# Reshaping a minibinder for Gloeobacter Gll1955

The target is the Gll1955 protein from Gloeobacter, or possibly one domain of it: MNAPPYSLAAKELANAEALQELIISLLVESLEEEQIDPEDIDLRQPLGSYGLSSVQALVLLGKLEKQVGFALSPTVLWNYPTIQALAGWLVEEIEAAAHRQEI

The starting design is a 91-residue minibinder: SILEALRRQARIKELRVANQGLADRIKALMKKSGIKNPTIDRIVSDIEEFLREVKGLKDEELSQEILETAYRAHQLLQQTLAQVKRAAAAQ

Co-folded model of the target and the binder:
């Protein structure tokens, strides 16, 4: 095997700031009709406070899981409801997955 | 292909029925057990609105995104029902 399945390139690109920017872009896309300025998004506010319905959250989660390359529990947004919390959790999950592949 | 579209449409319709069944089971169990949870109420309500919207769509409007959303809604409802069952058993 010439490269790990969950590539080091993905790990190197996935950090809290990069994940926050990704989640912001997905949130703005989900709330396109609201025309929210990405610069006005508060990383510490719950995603639901922006009017995101449960179904919109599931769509956002689906797009996020395609970007990070692994399945995400449908309840993760209720456990980590802010961009800051979700990005922080994702960094830890990506690092944990990379470590398991190295053992 | 036309066959892939027909399969997708059939799967969405199956998921719509299954999701409504799960939603109904969650509501019935919460009522029977006296469980109050506004978060669960909102999840169920939002999904039921989605199911009504899907029911109103023409077959050609049943997209891959709708299929994926219906599947994720199914997973969420399954996990929610399990949560309510655990809460009911703890009484």
């Amino acid at each position: 095997m010439n490269a790990p399945p969950y590539s080091l390139a993905a790990k190197e690109l996935a950090n809290a700031e990069a994940l926050q920017e990704l989640i912001i872009s997905l949130l703005v896309e989900s709330l396109e009709e609201e025309q929210i300025d990405p610069e006005d998004i508060d990383l510490r506010q719950p995603l639901g406070s922006y009017g995101l319905s449960s179904v919109q959250a599931l769509v956002l989660l689906g797009k996020l899981e395609k970007q990070v390359g692994f399945a995400l529990s449908p309840t993760v947004l209720w456990n980590y409801p802010t961009i800051q919390a979700l990005a922080g959790w994702l960094v830890e999950e990506i690092e944990a997955a990379a470590h398991r592949q190295e053992i | 292909s036309i066959l892939e579209a027909l399969r997708r449409q059939a799967r969405i319709k199956e998921l719509r029925v299954a999701n409504q069944g799960l939603a109904d089971r969650i509501k019935a169990l919460m009522k029977k057990s006296g469980i109050k949870n506004p978060t669960i109420d909102r999840i169920v309500s939002d999904i039921e609105e989605f199911l009504r919207e899907v029911k109103g769509l023409k077959d050609e409007e049943l997209s891959q995104e709708i299929l994926e959303t219906a599947y994720r809604a199914h997973q969420l409802l399954q996990q929610t029902l399990a949560q309510v069952k655990r809460a009911a058993a703890a009484q």

The site on the target runs from L52 and S53 in a loop into a helix bearing polar S54, nonpolar V55, L58 and V59, tiny G62, and charged E65 and K66. Alongside lie the target's loop residues P74 and T75 and its helical W78. The binder covers this surface with its second and third helices.

All structures and binding outcomes here are predictions, with no affinity measurements behind them. Each step makes one or more swaps in the reference, meaning the best design so far.

## Step 1: D46→E, Q75→E and L76→V

In helix 2, D46 hydrogen-bonds to the side chain and backbone of target S54. In helix 3, Q75 rests on target P74, and L76 sits against target L58, P74 and W78. With all three swapped, the design is far less likely to bind, by the model, and has no reliable placement. A longer acid may miss the serine and valine may leave a gap, but these effects cannot be separated.

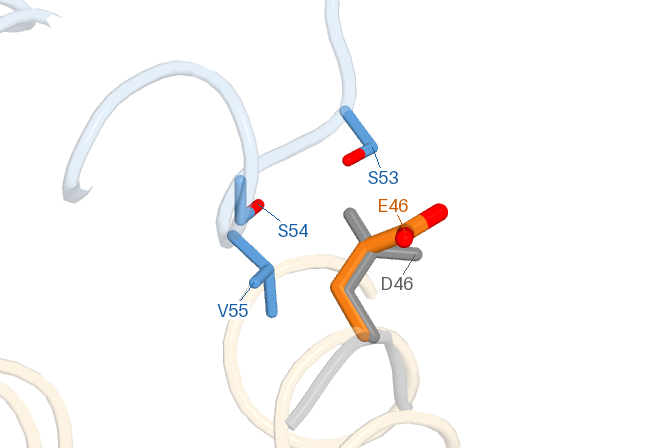
D46→E overlaid on the earlier pose, with the old side chain gray, the new one orange, and target S53, S54 and V55 blue. The close-ups each come from a single predicted structure, whose polar contacts are dashed; only those that persist from model to model count as bonds in the text.

## Step 2: R42→Y, I47→Q and E65→Q

In helix 2, R42 grazes target L52, S53 and S54, and I47 brushes target V55. The binder's E65, in helix 3, just reaches target V59. The modelled interface deteriorates sharply, leaving no dependable pose. Such light contacts explain little, though a polar replacement for I47 might disturb the binder's own packing.

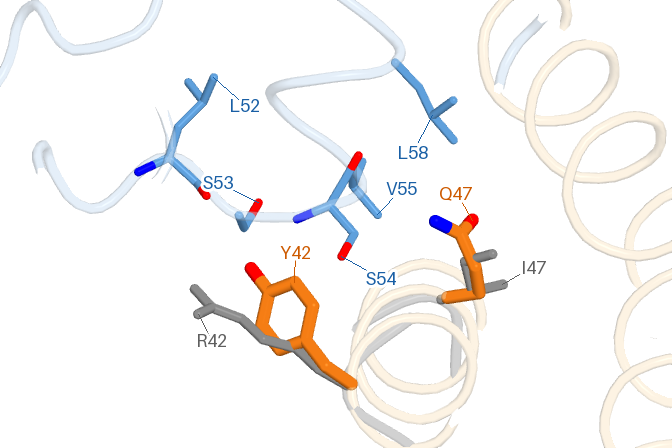
R42→Y and I47→Q overlaid on the earlier pose, near target S54, V55 and L58.

## Step 3: F50→E

F50, in helix 2, lays its ring against target V55. Glutamate here improves the modelled interface, and this design becomes the reference. E50 still leans on the valine, presumably through its carbon stem, so the contacts do not explain the gain.

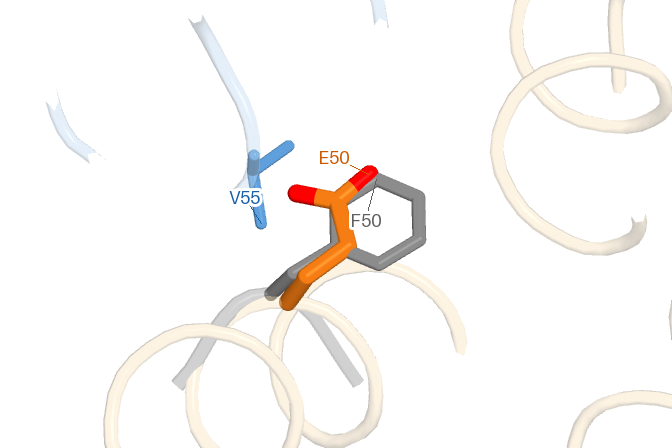
F50→E beside target V55.

## Step 4: E65→Y

The binder's E65 skims target V59 and K63. By the model, tyrosine makes binding less likely. The binder shifts to a different pose, with Y65 against target L58, L61, G62, E65 and P74, hydrogen-bonding to that glutamate and the backbone of target L72. One residue's richer contacts apparently do not make up for the rearrangement.

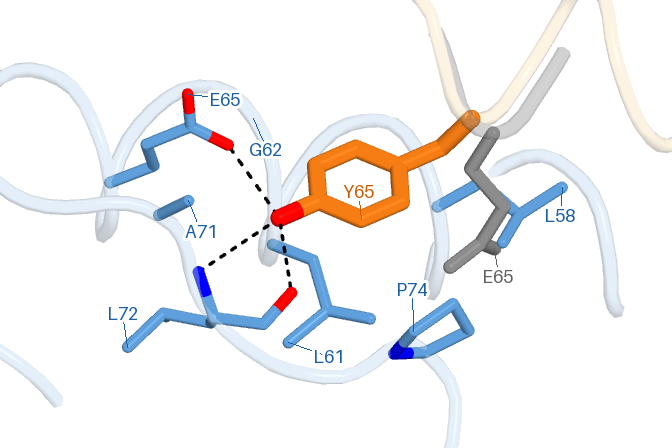
Binder E65→Y near target L58, L61, E65 and P74, with the old binder overlaid on the new pose.

## Step 5: R42→Q

Glutamine replaces R42, which lies at the fringe of target L52, S53 and S54. The modelled interface holds steady, and the swap is not kept. Q42 only brushes target S54, suggesting that the arginine's charge and reach add little.

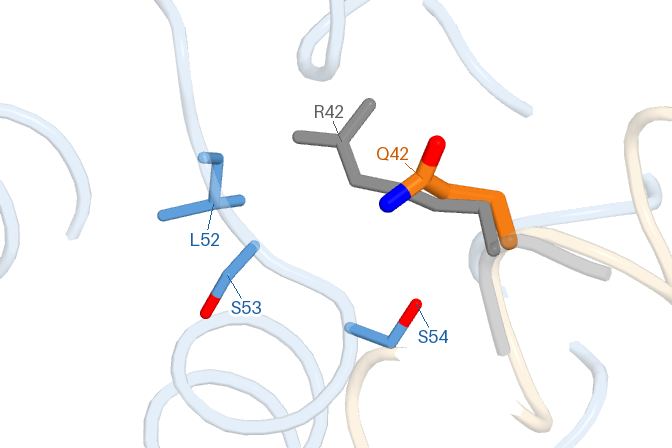
R42→Q beside target L52, S53 and S54.

## Step 6: E50→L, L76→F and Q79→K

E50 contacts target V55, and L76 contacts target L58 and W78. Farther along helix 3, Q79 lies on target P74 and T75 and hydrogen-bonds to the threonine. Binding becomes much less likely, by the model, and no trustworthy pose emerges. Phenylalanine may fit poorly in leucine's space, though any of the swaps could contribute.

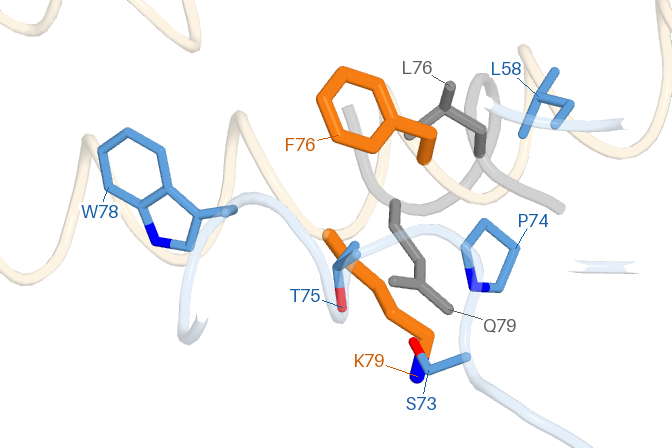
L76→F and Q79→K with target L58, P74, T75 and W78.

## Step 7: Q79→A

Alanine trims away the side chain with which Q79 meets target P74 and hydrogen-bonds to target T75. The design is about as likely to bind, by the model, so the reference stands. A79 hardly reaches the threonine, which suggests that the hydrogen bond brings little net benefit.

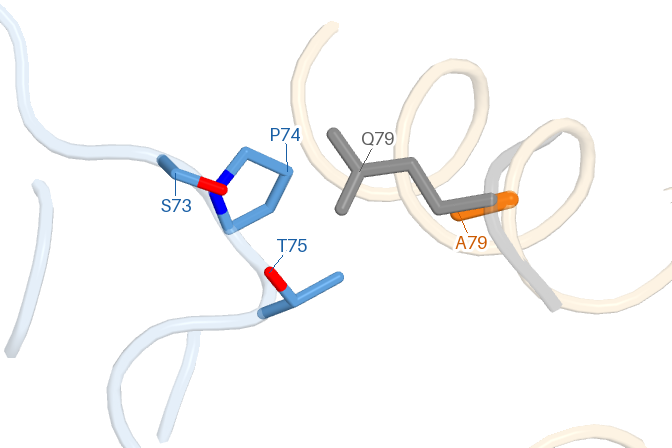
Q79→A beside target S73, P74 and T75.

## Step 8: A73→V, Q75→L and Q79→A

All three sit in helix 3, where A73 grazes target L58, Q75 rests on target P74, and Q79 meets target P74 and T75. The modelled interface improves, and all three swaps join E50 in the new reference.

V73 now presses on target L58, L75 covers the proline, and A79 only skims target T75 and W78. Binder I43 loses its packing against that tryptophan. A more nonpolar face plausibly suits this patch, but this step cannot credit any one swap.

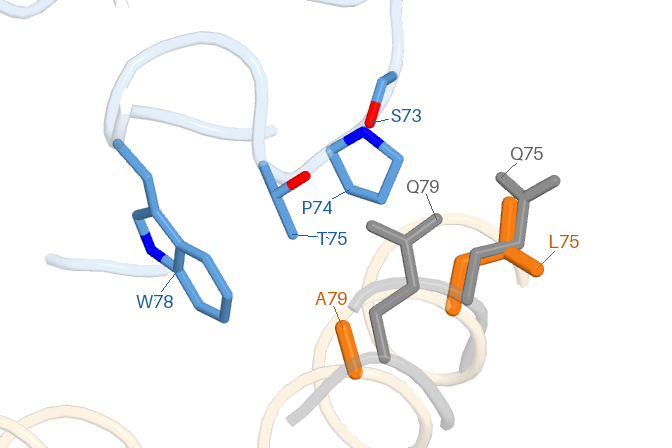
Q79→A and Q75→L with target P74, T75 and W78.

## Step 9: I43→L, E68→K and L76→G

I43, in helix 2, brushes target S54. In helix 3, E68 forms a salt bridge with target K66, and L76 contacts target L58 and W78. The modelled interface deteriorates badly, and the binder cannot be placed with confidence. Lysine could repel target K66, while glycine removes a nonpolar side chain and tends to loosen helices.

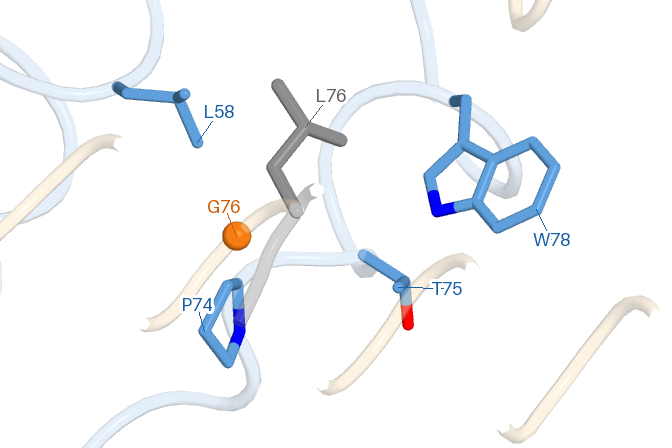
L76→G with target L58, P74, T75 and W78.

## Step 10: A79→Q

A79, in faint contact with target T75 and W78, returns to glutamine. By the model, this design is far less likely to bind. Q79 again lies on target P74 and T75, and binder I43 regains target W78. The opposite swap is neutral in step 7, so the preference for alanine seems to depend on having V73, L75 or both nearby.

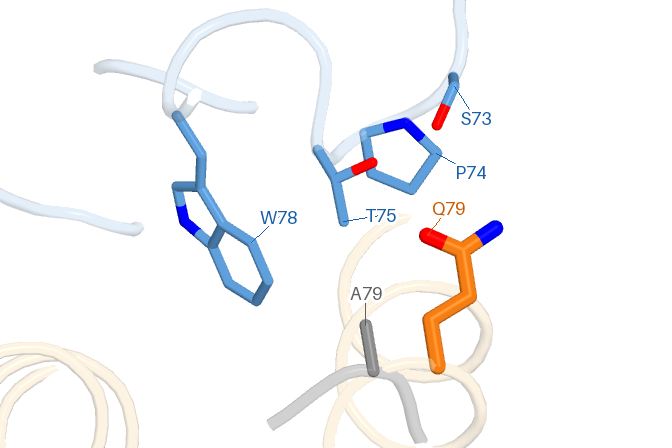
A79→Q with target P74, T75 and W78.

## Step 11: L75→Q

L75, which covers target P74, returns to glutamine. The modelled interface is essentially unchanged, and the reference keeps leucine. Q75 rests on the same proline, so this contact appears not to need a fully nonpolar side chain.

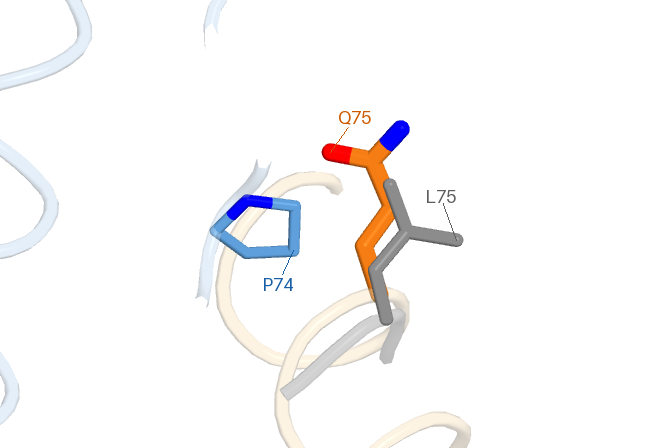
L75→Q beside target P74.

## Step 12: E50→F, E68→D and A79→M

E50 leans on target V55, E68 pairs with target K66, and A79 skims target T75 and W78. Together the swaps make binding less likely, by the model. F50 keeps the valine contact and D68 the salt bridge, while M79 reaches target P74 and T75 and binder I43 regains target W78. Steps 3 and 10 cast suspicion on both phenylalanine and the longer residue at 79.

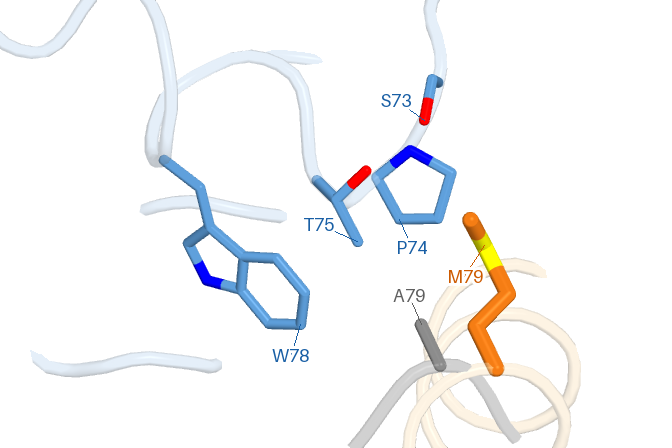
A79→M with target P74, T75 and W78.

## Step 13: E50→W

Tryptophan takes the place of E50 against target V55. The design is more likely to bind, by the model, and becomes the reference. W50 keeps the valine contact, and binder T69 settles onto target V59. The large ring may help seat the helices, but aromatic character alone cannot be the reason, since phenylalanine trails glutamate in step 3.

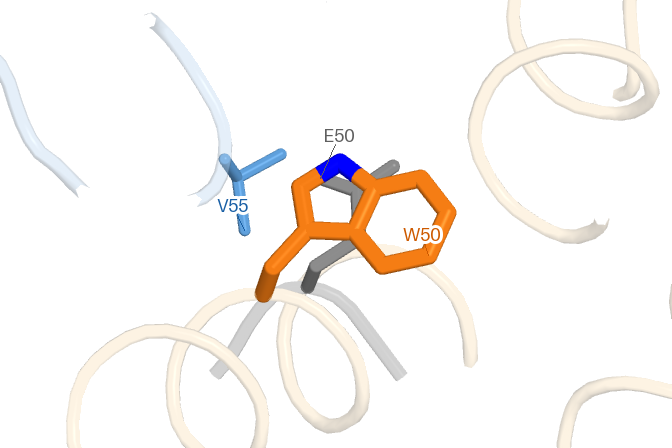
E50→W beside target V55.

## Step 14: R72→F

From helix 3, R72 stretches over target L58 and G62 to form a salt bridge with target E65. With phenylalanine, the modelled interface deteriorates severely. The ring contacts target L58, L61, G62 and E65, but the salt bridge is gone, and binder Q83 loses its contact with target W78. Arginine probably suits this spot because it combines a nonpolar stem with a charged tip.

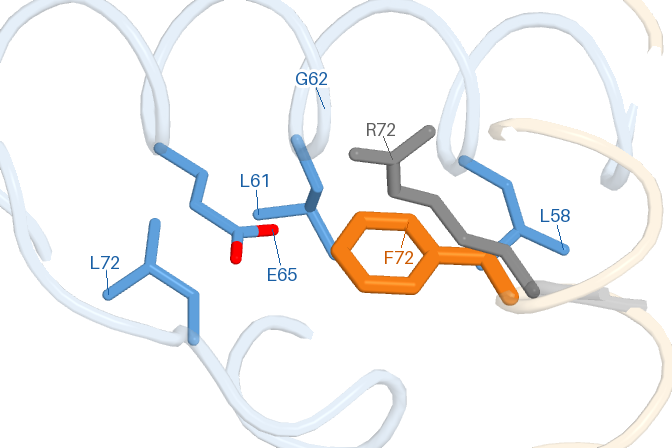
R72→F with target L58, L61, G62 and E65.

## Step 15: E65→N, L76→I and A79→V

Binder E65 grazes target V59, L76 nestles among target L58, P74 and W78, and A79 skims target T75 and W78. The model rates this combination much less likely to bind.

N65 brushes target K66, I76 keeps leucine's partners, and V79 meets target T75. Binder R72 gains contact with target L61 and hydrogen bonds to the backbones of target L58 and L72, but V73 loses target L58 and Q83 loses target W78. Isoleucine and valine branch close to the backbone, which may change how helix 3 sits.

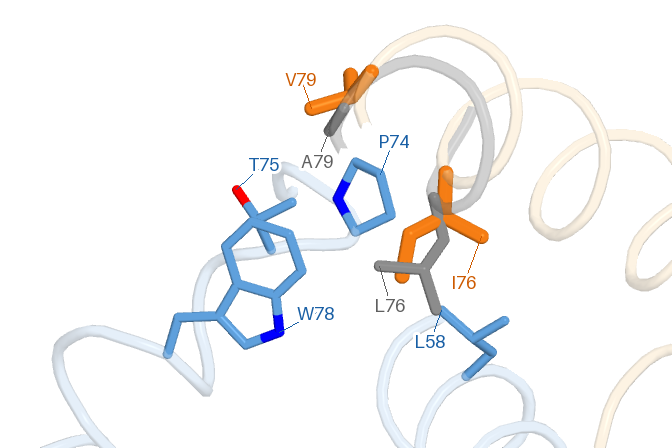
L76→I and A79→V with target L58, P74, T75 and W78.

## Step 16: R42→Q

R42, now lightly touching target L52 and S54, again becomes glutamine. The predicted likelihood of binding hardly moves, and arginine stays. Q42 just reaches target S54, as in step 5, consistent with a peripheral role.

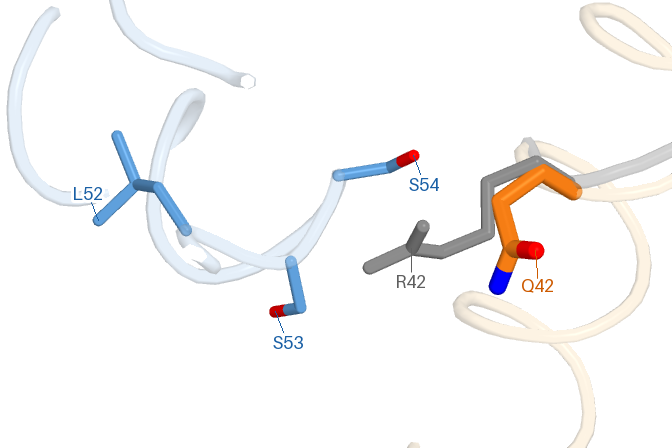
R42→Q near target L52, S53 and S54.

## Step 17: V73→A

V73, pressed against target L58, shrinks back to alanine. The modelled interface is about as good as before, and the reference retains valine. A73 only grazes the leucine, so the closer contact seems dispensable in this design.

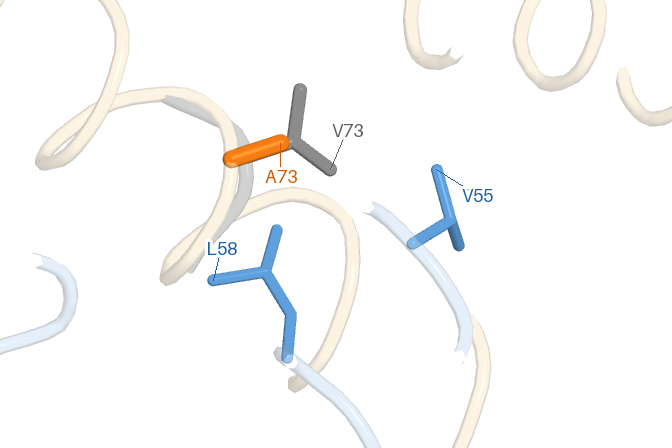
V73→A beside target V55 and L58.

## Step 18: R42→T, T69→I and V73→L

R42 skims target L52 and S54, while in helix 3, T69 rests on target V59 and V73 on target L58. The modelled interface deteriorates. T42 brushes target S54, and I69 and L73 keep their predecessors' partners, but binder R72 no longer lies against target L58. Bulkier neighbours may be nudging it aside.

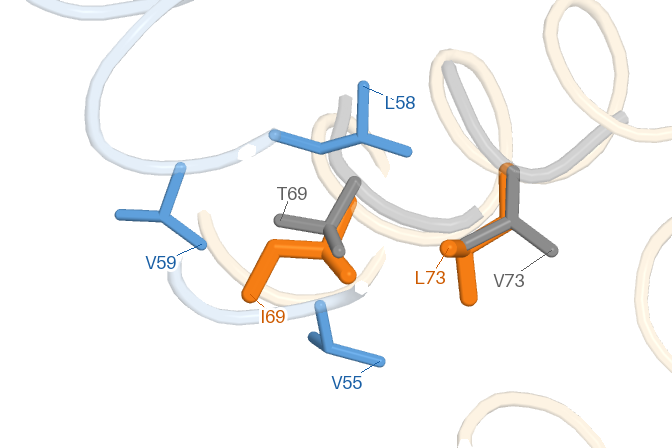
V73→L and T69→I with target V55, L58 and V59.

## Step 19: L76→F

L76, seated among target L58, P74 and W78, becomes phenylalanine, this time on its own. Binding is far less likely, by the model. F76 touches target L58, P74 and T75 but misses W78. Binder I43 gains target S54 and T80 gains target W78, while D46 loses target S53 and V73 loses target L58. The ring seems too bulky to fit without shifting both helices.

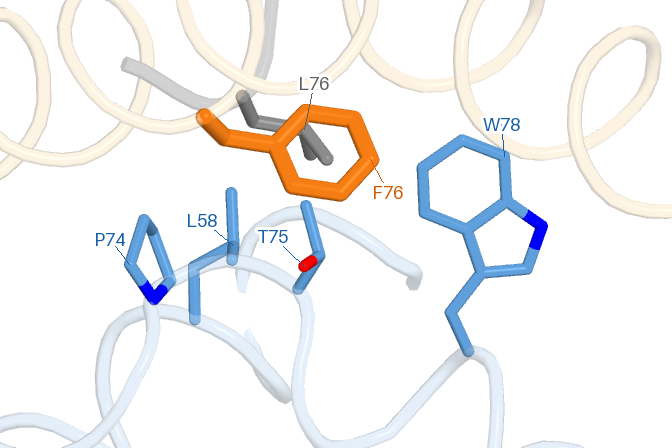
L76→F with target L58, P74, T75 and W78.

## The final design

The best design is the reference from step 13, carrying F50→W, A73→V, Q75→L and Q79→A. By the model, it is far more likely to bind than the starting design, and its interface is predicted with confidence.

Its sequence is: SILEALRRQARIKELRVANQGLADRIKALMKKSGIKNPTIDRIVSDIEEWLREVKGLKDEELSQEILETAYRVHLLLQATLAQVKRAAAAQ

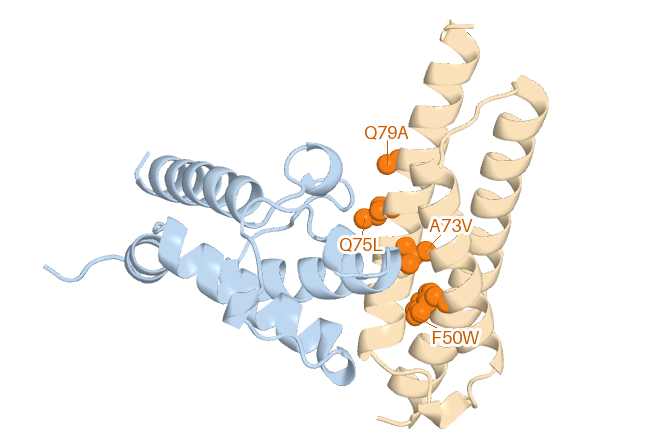
The final complex, with the target pale blue, the binder pale orange, and side chains that differ from the start as orange spheres.

## What this target wants from a binder

The predictions favor a closely fitted nonpolar center with polar contacts around it. The clearest preferences are leucine at binder position 76, against target L58, P74 and W78, and arginine at 72, crossing target L58 and G62 to reach target E65. Over target V55, position 50 does best with tryptophan among the residues tried. Position 79 favors small alanine, at least alongside V73 and L75, although either of those can revert alone at little cost.

The final model also pairs binder D46 with target S53 and S54, E68 with target K66, T69 with target V59, and Q83 with target W78. None of these is swapped alone, so their individual importance is less certain.

The predictions argue against phenylalanine at binder positions 72 or 76, tyrosine at 65, and glutamine at 79 beside V73 and L75. Added bulk at 69 and 73 is suspect, though tested only in combination. Overall, they favor side chains that preserve the fit of both helices over those that simply touch more of the target.